Biochemist: The target is a bacterial ASCH domain-containing protein: MKHKTLSIVHPNGTRIANGEKIIEVRRWLPPADLTGDLLIVENKNFLFNEGETDIGIPVAIVKIKSVRPFEEKDIPAACATRWEPGYYSWELTEVRKLNSTQEVLAARGIYELDLDL

The starting design is a 67-residue minibinder: QTPLEYLQRMAAYFERNKDDSFETEALLDVLGNYEENGDAETWSPEAKALAAELRGRFEEALRRQDQ

The two are predicted to dock like this:
């Protein structure tokens, strides 16, 4: 099955899976055609440049409930430490924790993985 | 890739994002995790020195943003 996927560096993927982090903060908007499930993959190594990859583990499936400008009040729900203008809060909902041990591709942006979960 | 090469990419990323305190705070966490995961005590002297320099640069940048 094909999954729209977002990679997040440890430990924030785990925080999403466990319900601690309910807002993902990015400088960019999710693609307009992303209206369903979003697979969260957690990887260890930050990806600095376009085309870089890592190995990650699928940790959760979520939905994006809403997207709005990031606000200082969002810091706790985002598990963040500070605020900057120009970021977006992606409010997450319908979080389903995964117990997979599969190693999968981690990449930048929103990409597709073909996985049996 | 070697630890030195990874840290050099981190340095380049910082330079192109240094006005963004949100990114700089994230880089402190990334650096700390990389040191823990990579057994930093076994790295070359050059990699250890760059890691220490980057930590100082990140902390100074955050200090400037906090007034």
């Amino acid at each position: 099955m094909k999954h729209k996927t977002l990679s997040i560096v440890h430990p924030n993927g785990t925080r999403i899976a466990n319900g601690e982090k309910i807002i993902e903060v990015r400088r960019w908007l999710p693609p307009a055609d992303l209206t369903g499930d979003l697979l969260i993959v957690e990887n260890k190594n930050f990806l600095f440049n376009e085309g870089e990859t890592d190995i990650g583990i699928p940790v959760a499936i979520v939905k994006i409930k809403s997207v709005r400008p990031f606000e200082e009040k969002d810091i706790p729900a985002a598990c963040a430490t500070r605020w900057e203008p120009g970021y977006y809060s992606w409010e997450l909902t319908e979080v389903r924790k995964l117990n997979s041990t599969q190693e999968v591709l981690a990449a930048r942006g929103i990409y597709e993985l073909d996985l049996d979960l | 890739q070697t630890p030195l090469e990874y840290l050099q990419r981190m340095a380049a990323y910082f330079e192109r994002n240094k006005d963004d305190s949100f990114e700089t705070e994230a880089l402190l966490d990334v650096l700390g995790n990389y040191e823990e995961n990579g057994d930093a005590e076994t790295w070359s002297p050059e990699a250890k020195a760059l890691a220490a320099e980057l930590r100082g640069r990140f902390e100074e940048a955050l200090r400037r943003q906090d007034q």

How does it sit on the target?

Structural biologist: All the structures and binding effects here are computed predictions, not laboratory measurements. The binder covers two patches, made mostly of loops. Its first helix lays Tyr6, Arg9, Met10 and Tyr13 around target Phe48, with Arg16 hydrogen bonding alongside. At the other patch, Phe22 of its second helix nestles among target Val25, Phe70, Ala80, Arg82, Glu84 and Tyr87, and its third helix also reaches that Arg82. Each candidate is compared with the template, meaning the best design so far.

Biochemist: Binder Tyr13 lies against target Phe46 and Phe48, and binder Phe22 fills that pocket. With Tyr13→Met and Phe22→Leu, would the complex be more or less stable?

Structural biologist: Far less stable, by prediction. No reliable placement emerges for the binder. Removing a ring from each patch may loosen both at once.

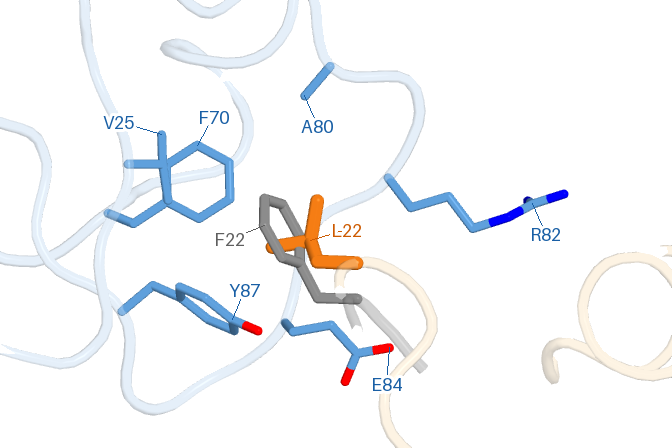
Phe22→Leu, with the old side chain gray, the new one orange and target residues, including Val25, Phe70 and Tyr87, blue. Throughout, dashed lines are the polar contacts of just the one model drawn; the discussion ignores those that don't recur across predictions.

Biochemist: Tyr13→Ile changes the same ring, and Asn33→Leu replaces a second-helix residue that grazes target His10. Is that variant worth pursuing?

Structural biologist: No, it is predicted to bind far worse. Its position is too uncertain for reading contacts, but isoleucine may cover the target's two phenylalanines poorly.

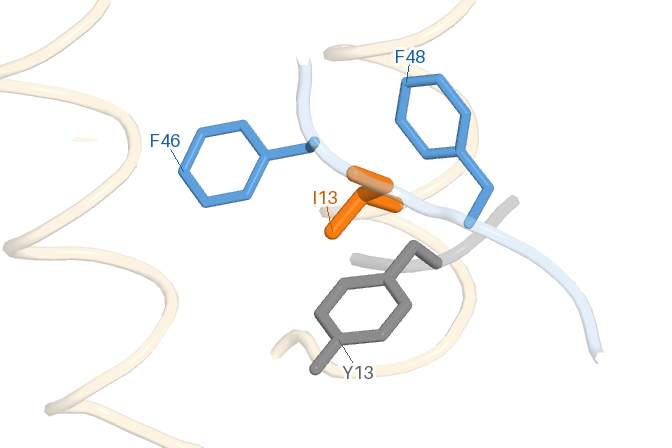
Tyr13→Ile beside target Phe46 and Phe48.

Biochemist: Can I order Met10→Ile, against target Phe48, with Phe22→Ile in the pocket, without worrying about losing binding?

Structural biologist: No, predicted binding drops. Binder Ile10 still meets target Phe48, while Ile22 gains target Trp83 but loses Val25 and Ala80, suggesting an underfilled pocket. Binder Arg16 also loses its hydrogen bond to the target backbone.

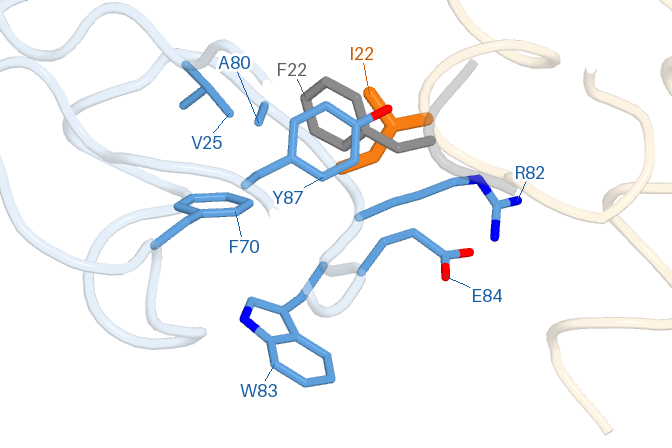
Phe22→Ile among target Val25, Phe70, Ala80, Trp83 and Tyr87.

Biochemist: Binder Arg9 leans on target Phe48, and Arg16 hydrogen bonds to that residue's backbone and to target Asn49. What would Arg9→Val with Arg16→Phe do to stability?

Structural biologist: The modelled complex is much less stable. Binder Val9 keeps contact with target Phe48, and binder Leu27 joins it, but Phe16 finds no lasting partner. Its ring cannot supply arginine's hydrogen bonds, which probably contributes.

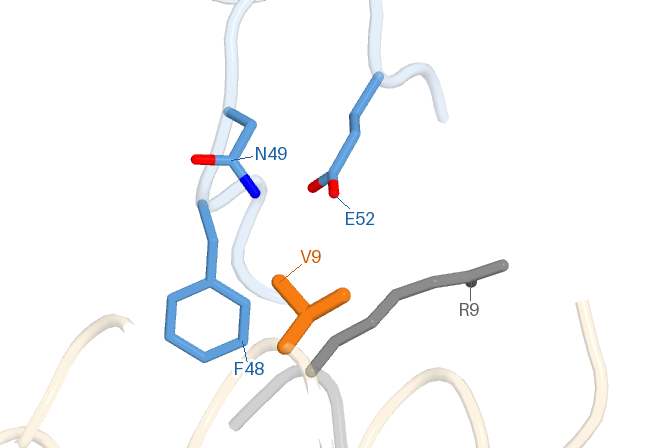
Arg9→Val near target Phe48, Asn49 and Glu52.

Biochemist: Binder Met10 and Val30 touch target Phe48 and Phe46, respectively. Is Met10→Arg with Val30→Trp worth following up?

Structural biologist: No, computed binding is far worse, with no dependable docked arrangement. A charge and a bulky ring may be hard to fit around those hydrophobic residues.

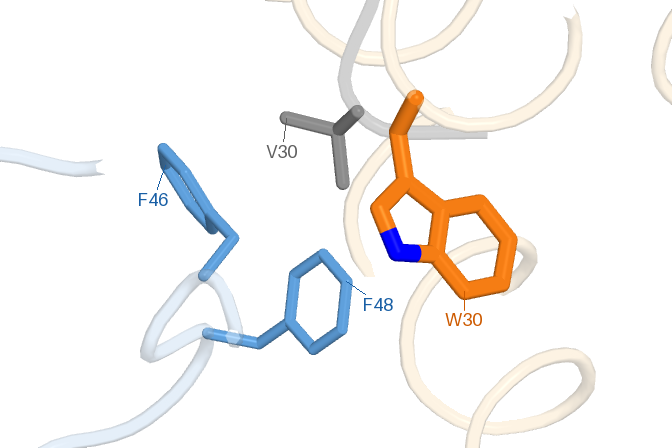
Val30→Trp, laid onto the template's pose, beside target Phe46 and Phe48.

Biochemist: On the second helix, Ser21 touches target Arg82 and hydrogen bonds to Glu84, while binder Glu23 skims target Phe46 and Tyr87. Can I safely order Ser21→Arg with Glu23→Gln?

Structural biologist: Yes, binding is expected to hold steady, though the template stays. Arg21 only brushes serine's partners, while Gln23 hydrogen bonds to target Tyr87, so loss and gain may cancel.

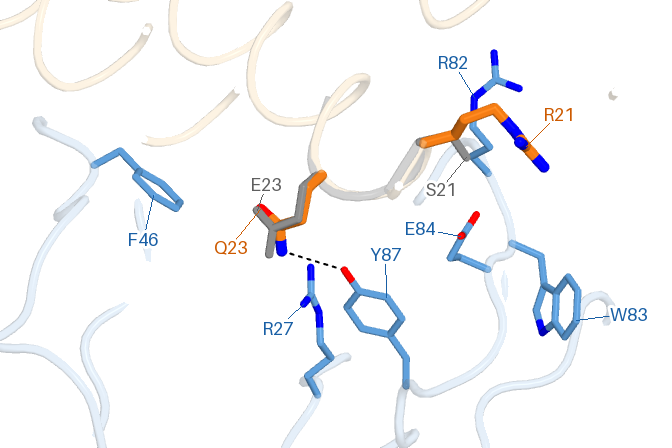
Ser21→Arg and Glu23→Gln with target Phe46, Arg82, Glu84 and Tyr87.

Biochemist: Binder Tyr6 rests against target Asn45 and Phe48 and hydrogen bonds to the Phe46 backbone. Would Tyr6→Phe, with Phe22→Met in the pocket, make the complex more or less stable?

Structural biologist: About equally stable, as modelled. Phe6 retains only target Phe48, so the hydroxyl seems dispensable. Met22 touches target Phe70, Arg82, Trp83, Glu84 and Tyr87, perhaps flexing to fit.

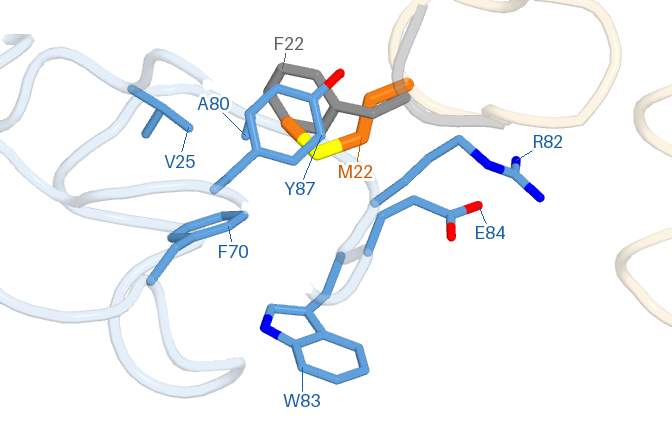
Phe22→Met among target Phe70, Arg82, Trp83, Glu84 and Tyr87.

Biochemist: Tyr6→Trp and Met10→Trp enlarge two residues touching target Phe48. Is this candidate worth pursuing?

Structural biologist: No, it is predicted to bind worse. Trp6 shifts to target Lys44 and Asn45, while Trp10 hydrogen bonds to Asn45 and covers both phenylalanines. Contacts appear elsewhere too, but binder Arg9, Tyr13 and Arg16 each lose an original one, suggesting that the big rings displace their neighbours.

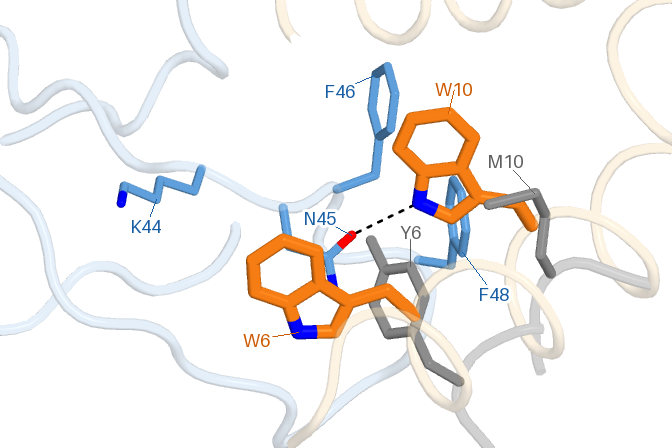
Tyr6→Trp and Met10→Trp with target Lys44, Asn45, Phe46 and Phe48.

Biochemist: Binder Leu27 grazes target Phe48, and Leu62, on the third helix, meets target Arg82. Can I order Leu27→Val with Leu62→Ile and keep binding?

Structural biologist: No, binding is expected to fall. Val27 has no persistent contact and Ile62 hardly reaches Arg82, although binder Ser21 gains a hydrogen bond there. Both replacements branch near the backbone, which may cost reach and helix stability.

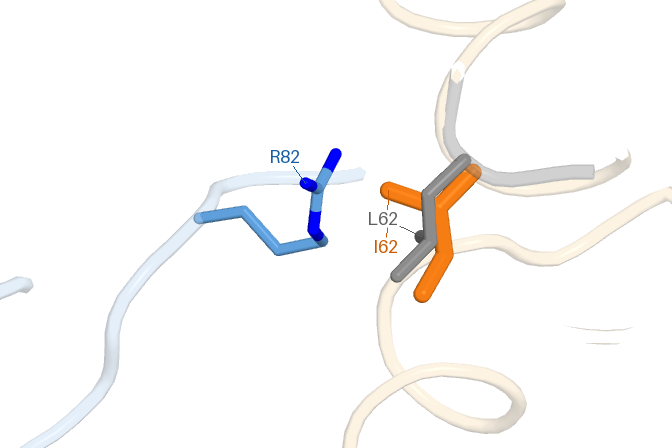
Leu62→Ile beside target Arg82.

Biochemist: Arg16→His changes the residue bonded to target Phe48 and Asn49, and Phe22→Tyr adds a hydroxyl to the pocket ring. More stable or less?

Structural biologist: Less stable, the predictions say. His16 makes no consistent contact, probably being too short. Tyr22 stays in the pocket but loses target Ala80 and Arg82. Either substitution could be responsible.

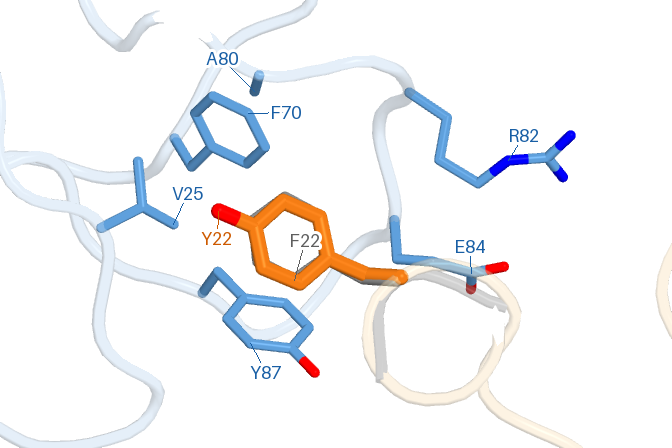
Phe22→Tyr among target Val25, Phe70, Ala80, Arg82 and Tyr87.

Biochemist: Binder Asn37, on the second helix, just reaches target Lys44. Is Asn37→Glu worth pursuing alongside Tyr6→Ile, which replaces the ring against target Asn45 and Phe48?

Structural biologist: No, modelled binding is much worse. Glu37 forms a salt bridge with that lysine, but Ile6 scarcely meets Phe48. The charge pair apparently cannot make up for the missing ring.

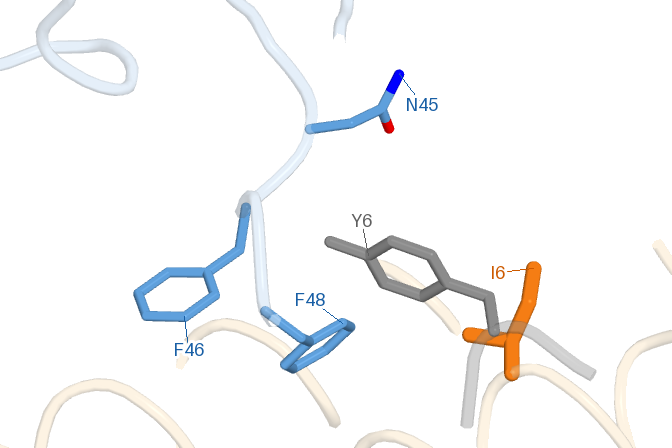
Tyr6→Ile near target Asn45, Phe46 and Phe48.

Biochemist: Can I order Tyr6→Phe, beside target Phe48, with Phe22→Trp in the pocket, without risking binding?

Structural biologist: Yes, predicted binding is about the same, so the template stands. Phe6 holds Phe48, and Trp22 keeps all the original pocket partners. There seems to be room for a larger ring, without evident benefit.

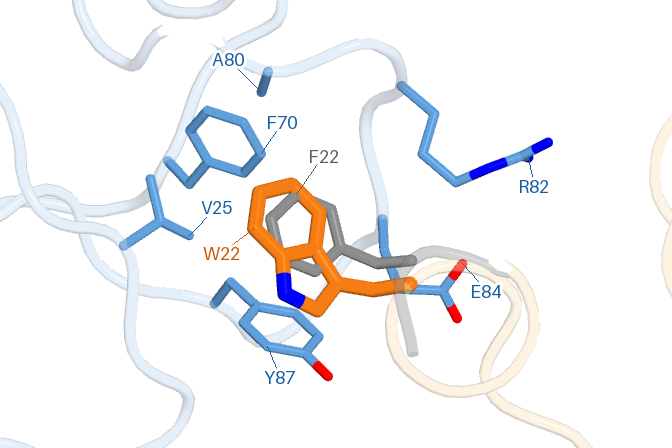
Phe22→Trp among target Val25, Phe70, Ala80 and Tyr87.

Biochemist: Binder Ser21 touches target Arg82 and bonds to Glu84, while binder Asp66 forms a salt bridge with that arginine. How stable would the complex be with Ser21→Tyr and Asp66→Gln?

Structural biologist: Far less stable, as computed, and no convincing binding mode remains. Since another candidate tolerates replacing Ser21, I suspect the lost charge or tyrosine's rigid bulk.

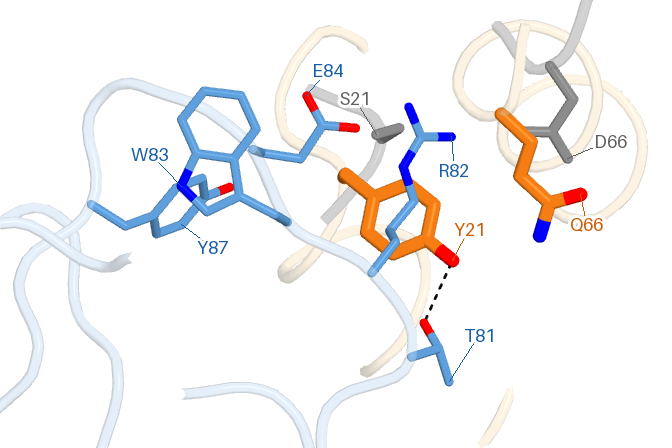
Ser21→Tyr and Asp66→Gln with target Thr81, Arg82, Trp83 and Glu84.

Biochemist: Arg16→Gln alters the link to target Phe48 and Asn49, and Val30→Met the contact with target Phe46. Is the pair worth taking further?

Structural biologist: No, it is expected to bind worse. Met30 still touches Phe46, but Gln16 has no regular partner, again suggesting that arginine's reach matters.

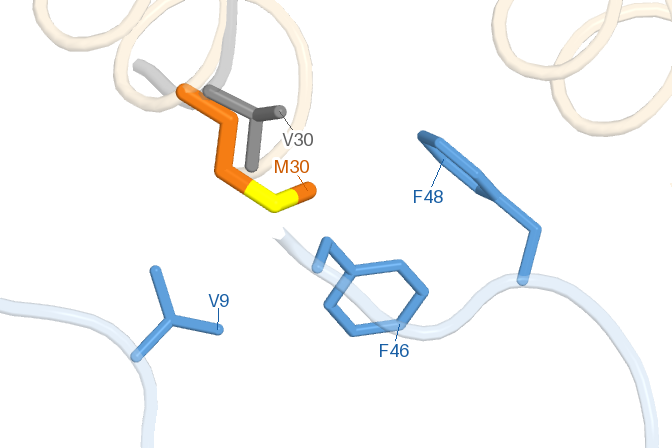
Val30→Met near target Val9, Phe46 and Phe48.

Biochemist: Binder Tyr34 lightly touches target Asn45. Could I order Tyr34→Phe, with Phe22→Gln in the pocket, without losing binding?

Structural biologist: No, predicted binding drops sharply. Phe34 keeps the light contact. Gln22 hydrogen bonds to the target's Arg82 backbone and touches Tyr87, but leaves Val25 and Phe70. A polar amide probably suits that hydrophobic lining poorly.

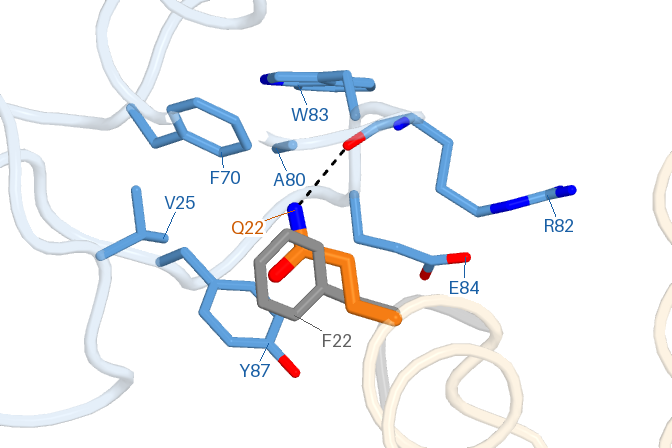
Phe22→Gln among target Val25, Phe70, Arg82 and Tyr87.

Biochemist: Binder Arg9 lies along target Phe48, and binder Asn37 grazes target Lys44. With Arg9→Lys and Asn37→Leu, would the complex be more or less stable?

Structural biologist: More stable, by prediction, and this candidate becomes the template. Lys9 keeps Phe48 and adds a salt bridge to target Glu52, while Leu37 brushes target His10. The new charge pair is a plausible reason, though neither substitution is seen alone.

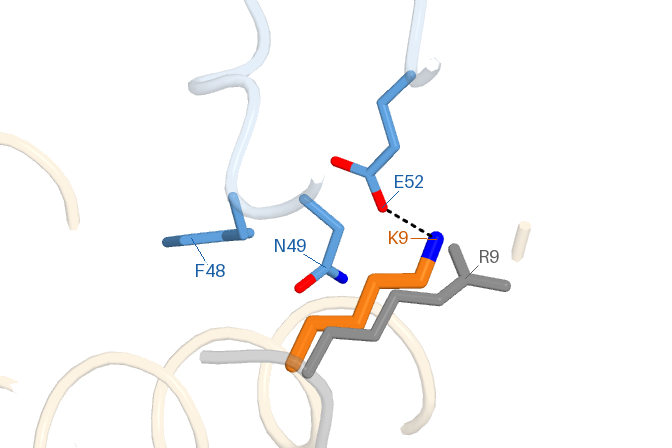
Arg9→Lys near target Phe48, Asn49 and Glu52.

Biochemist: In that template's second helix, Glu25 touches target Thr81 and forms a salt bridge with Arg82, while binder Ala26 has no settled contact. Is Glu25→Gly with Ala26→Gln worth pursuing?

Structural biologist: Yes, it is predicted to bind better, and both substitutions are kept. Gly25 gives up the salt bridge, but Gln26 reaches target Phe46, and binder Tyr34 and Leu37 settle against target Lys44 and His10, respectively. The helix may sit more snugly, though the credit cannot be divided.

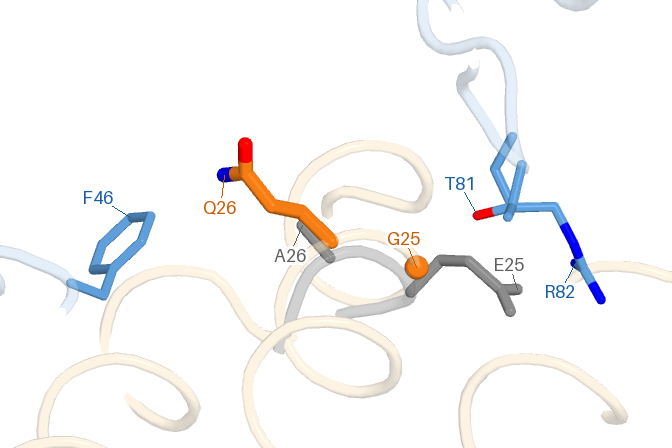
Glu25→Gly and Ala26→Gln with target Phe46, Thr81 and Arg82.

Biochemist: Which design comes out best overall?

Structural biologist: The one carrying Arg9→Lys, Glu25→Gly, Ala26→Gln and Asn37→Leu: QTPLEYLQKMAAYFERNKDDSFETGQLLDVLGNYEELGDAETWSPEAKALAAELRGRFEEALRRQDQ

Its predicted binding is far better than the starting design's, and its interface is modelled with confidence.

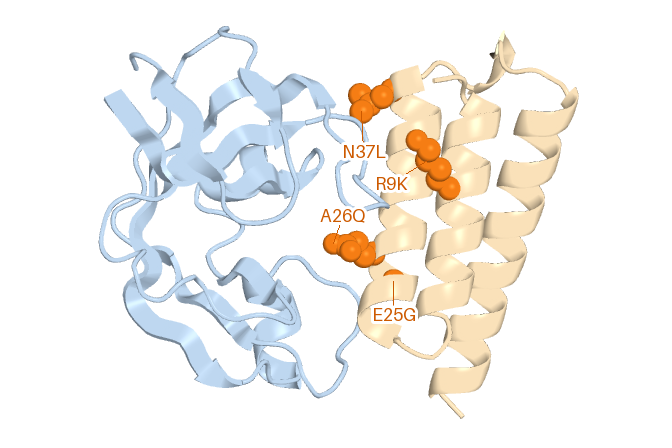
The whole final complex, with the target pale blue, the binder pale orange and side chains that differ from the start as orange spheres.

Biochemist: So what does this target want from a binder?

Structural biologist: The predictions favor close cover of target Phe46 and Phe48. On the binder, that means tyrosine or phenylalanine at position 6, together with Met10, Tyr13, Gln26 and Val30. Around that patch, they favor binder Lys9 pairing with target Glu52, binder Arg16 hydrogen bonding to the target loop, and binder Leu37 against target His10 and Lys44.

For the pocket, they favor a large hydrophobic side chain at binder position 22: phenylalanine, tryptophan or methionine. Nearby, the best design keeps Asp20 paired with target Arg27, and Leu62 and Asp66 against target Arg82.

They disfavor candidates with leucine, isoleucine, glutamine or tyrosine at 22, a ring missing at 6 or 13, Arg16 replaced, or tryptophans crowding the target's Phe46 and Phe48. Because the substitutions all come in pairs, each preference for a single position remains an inference.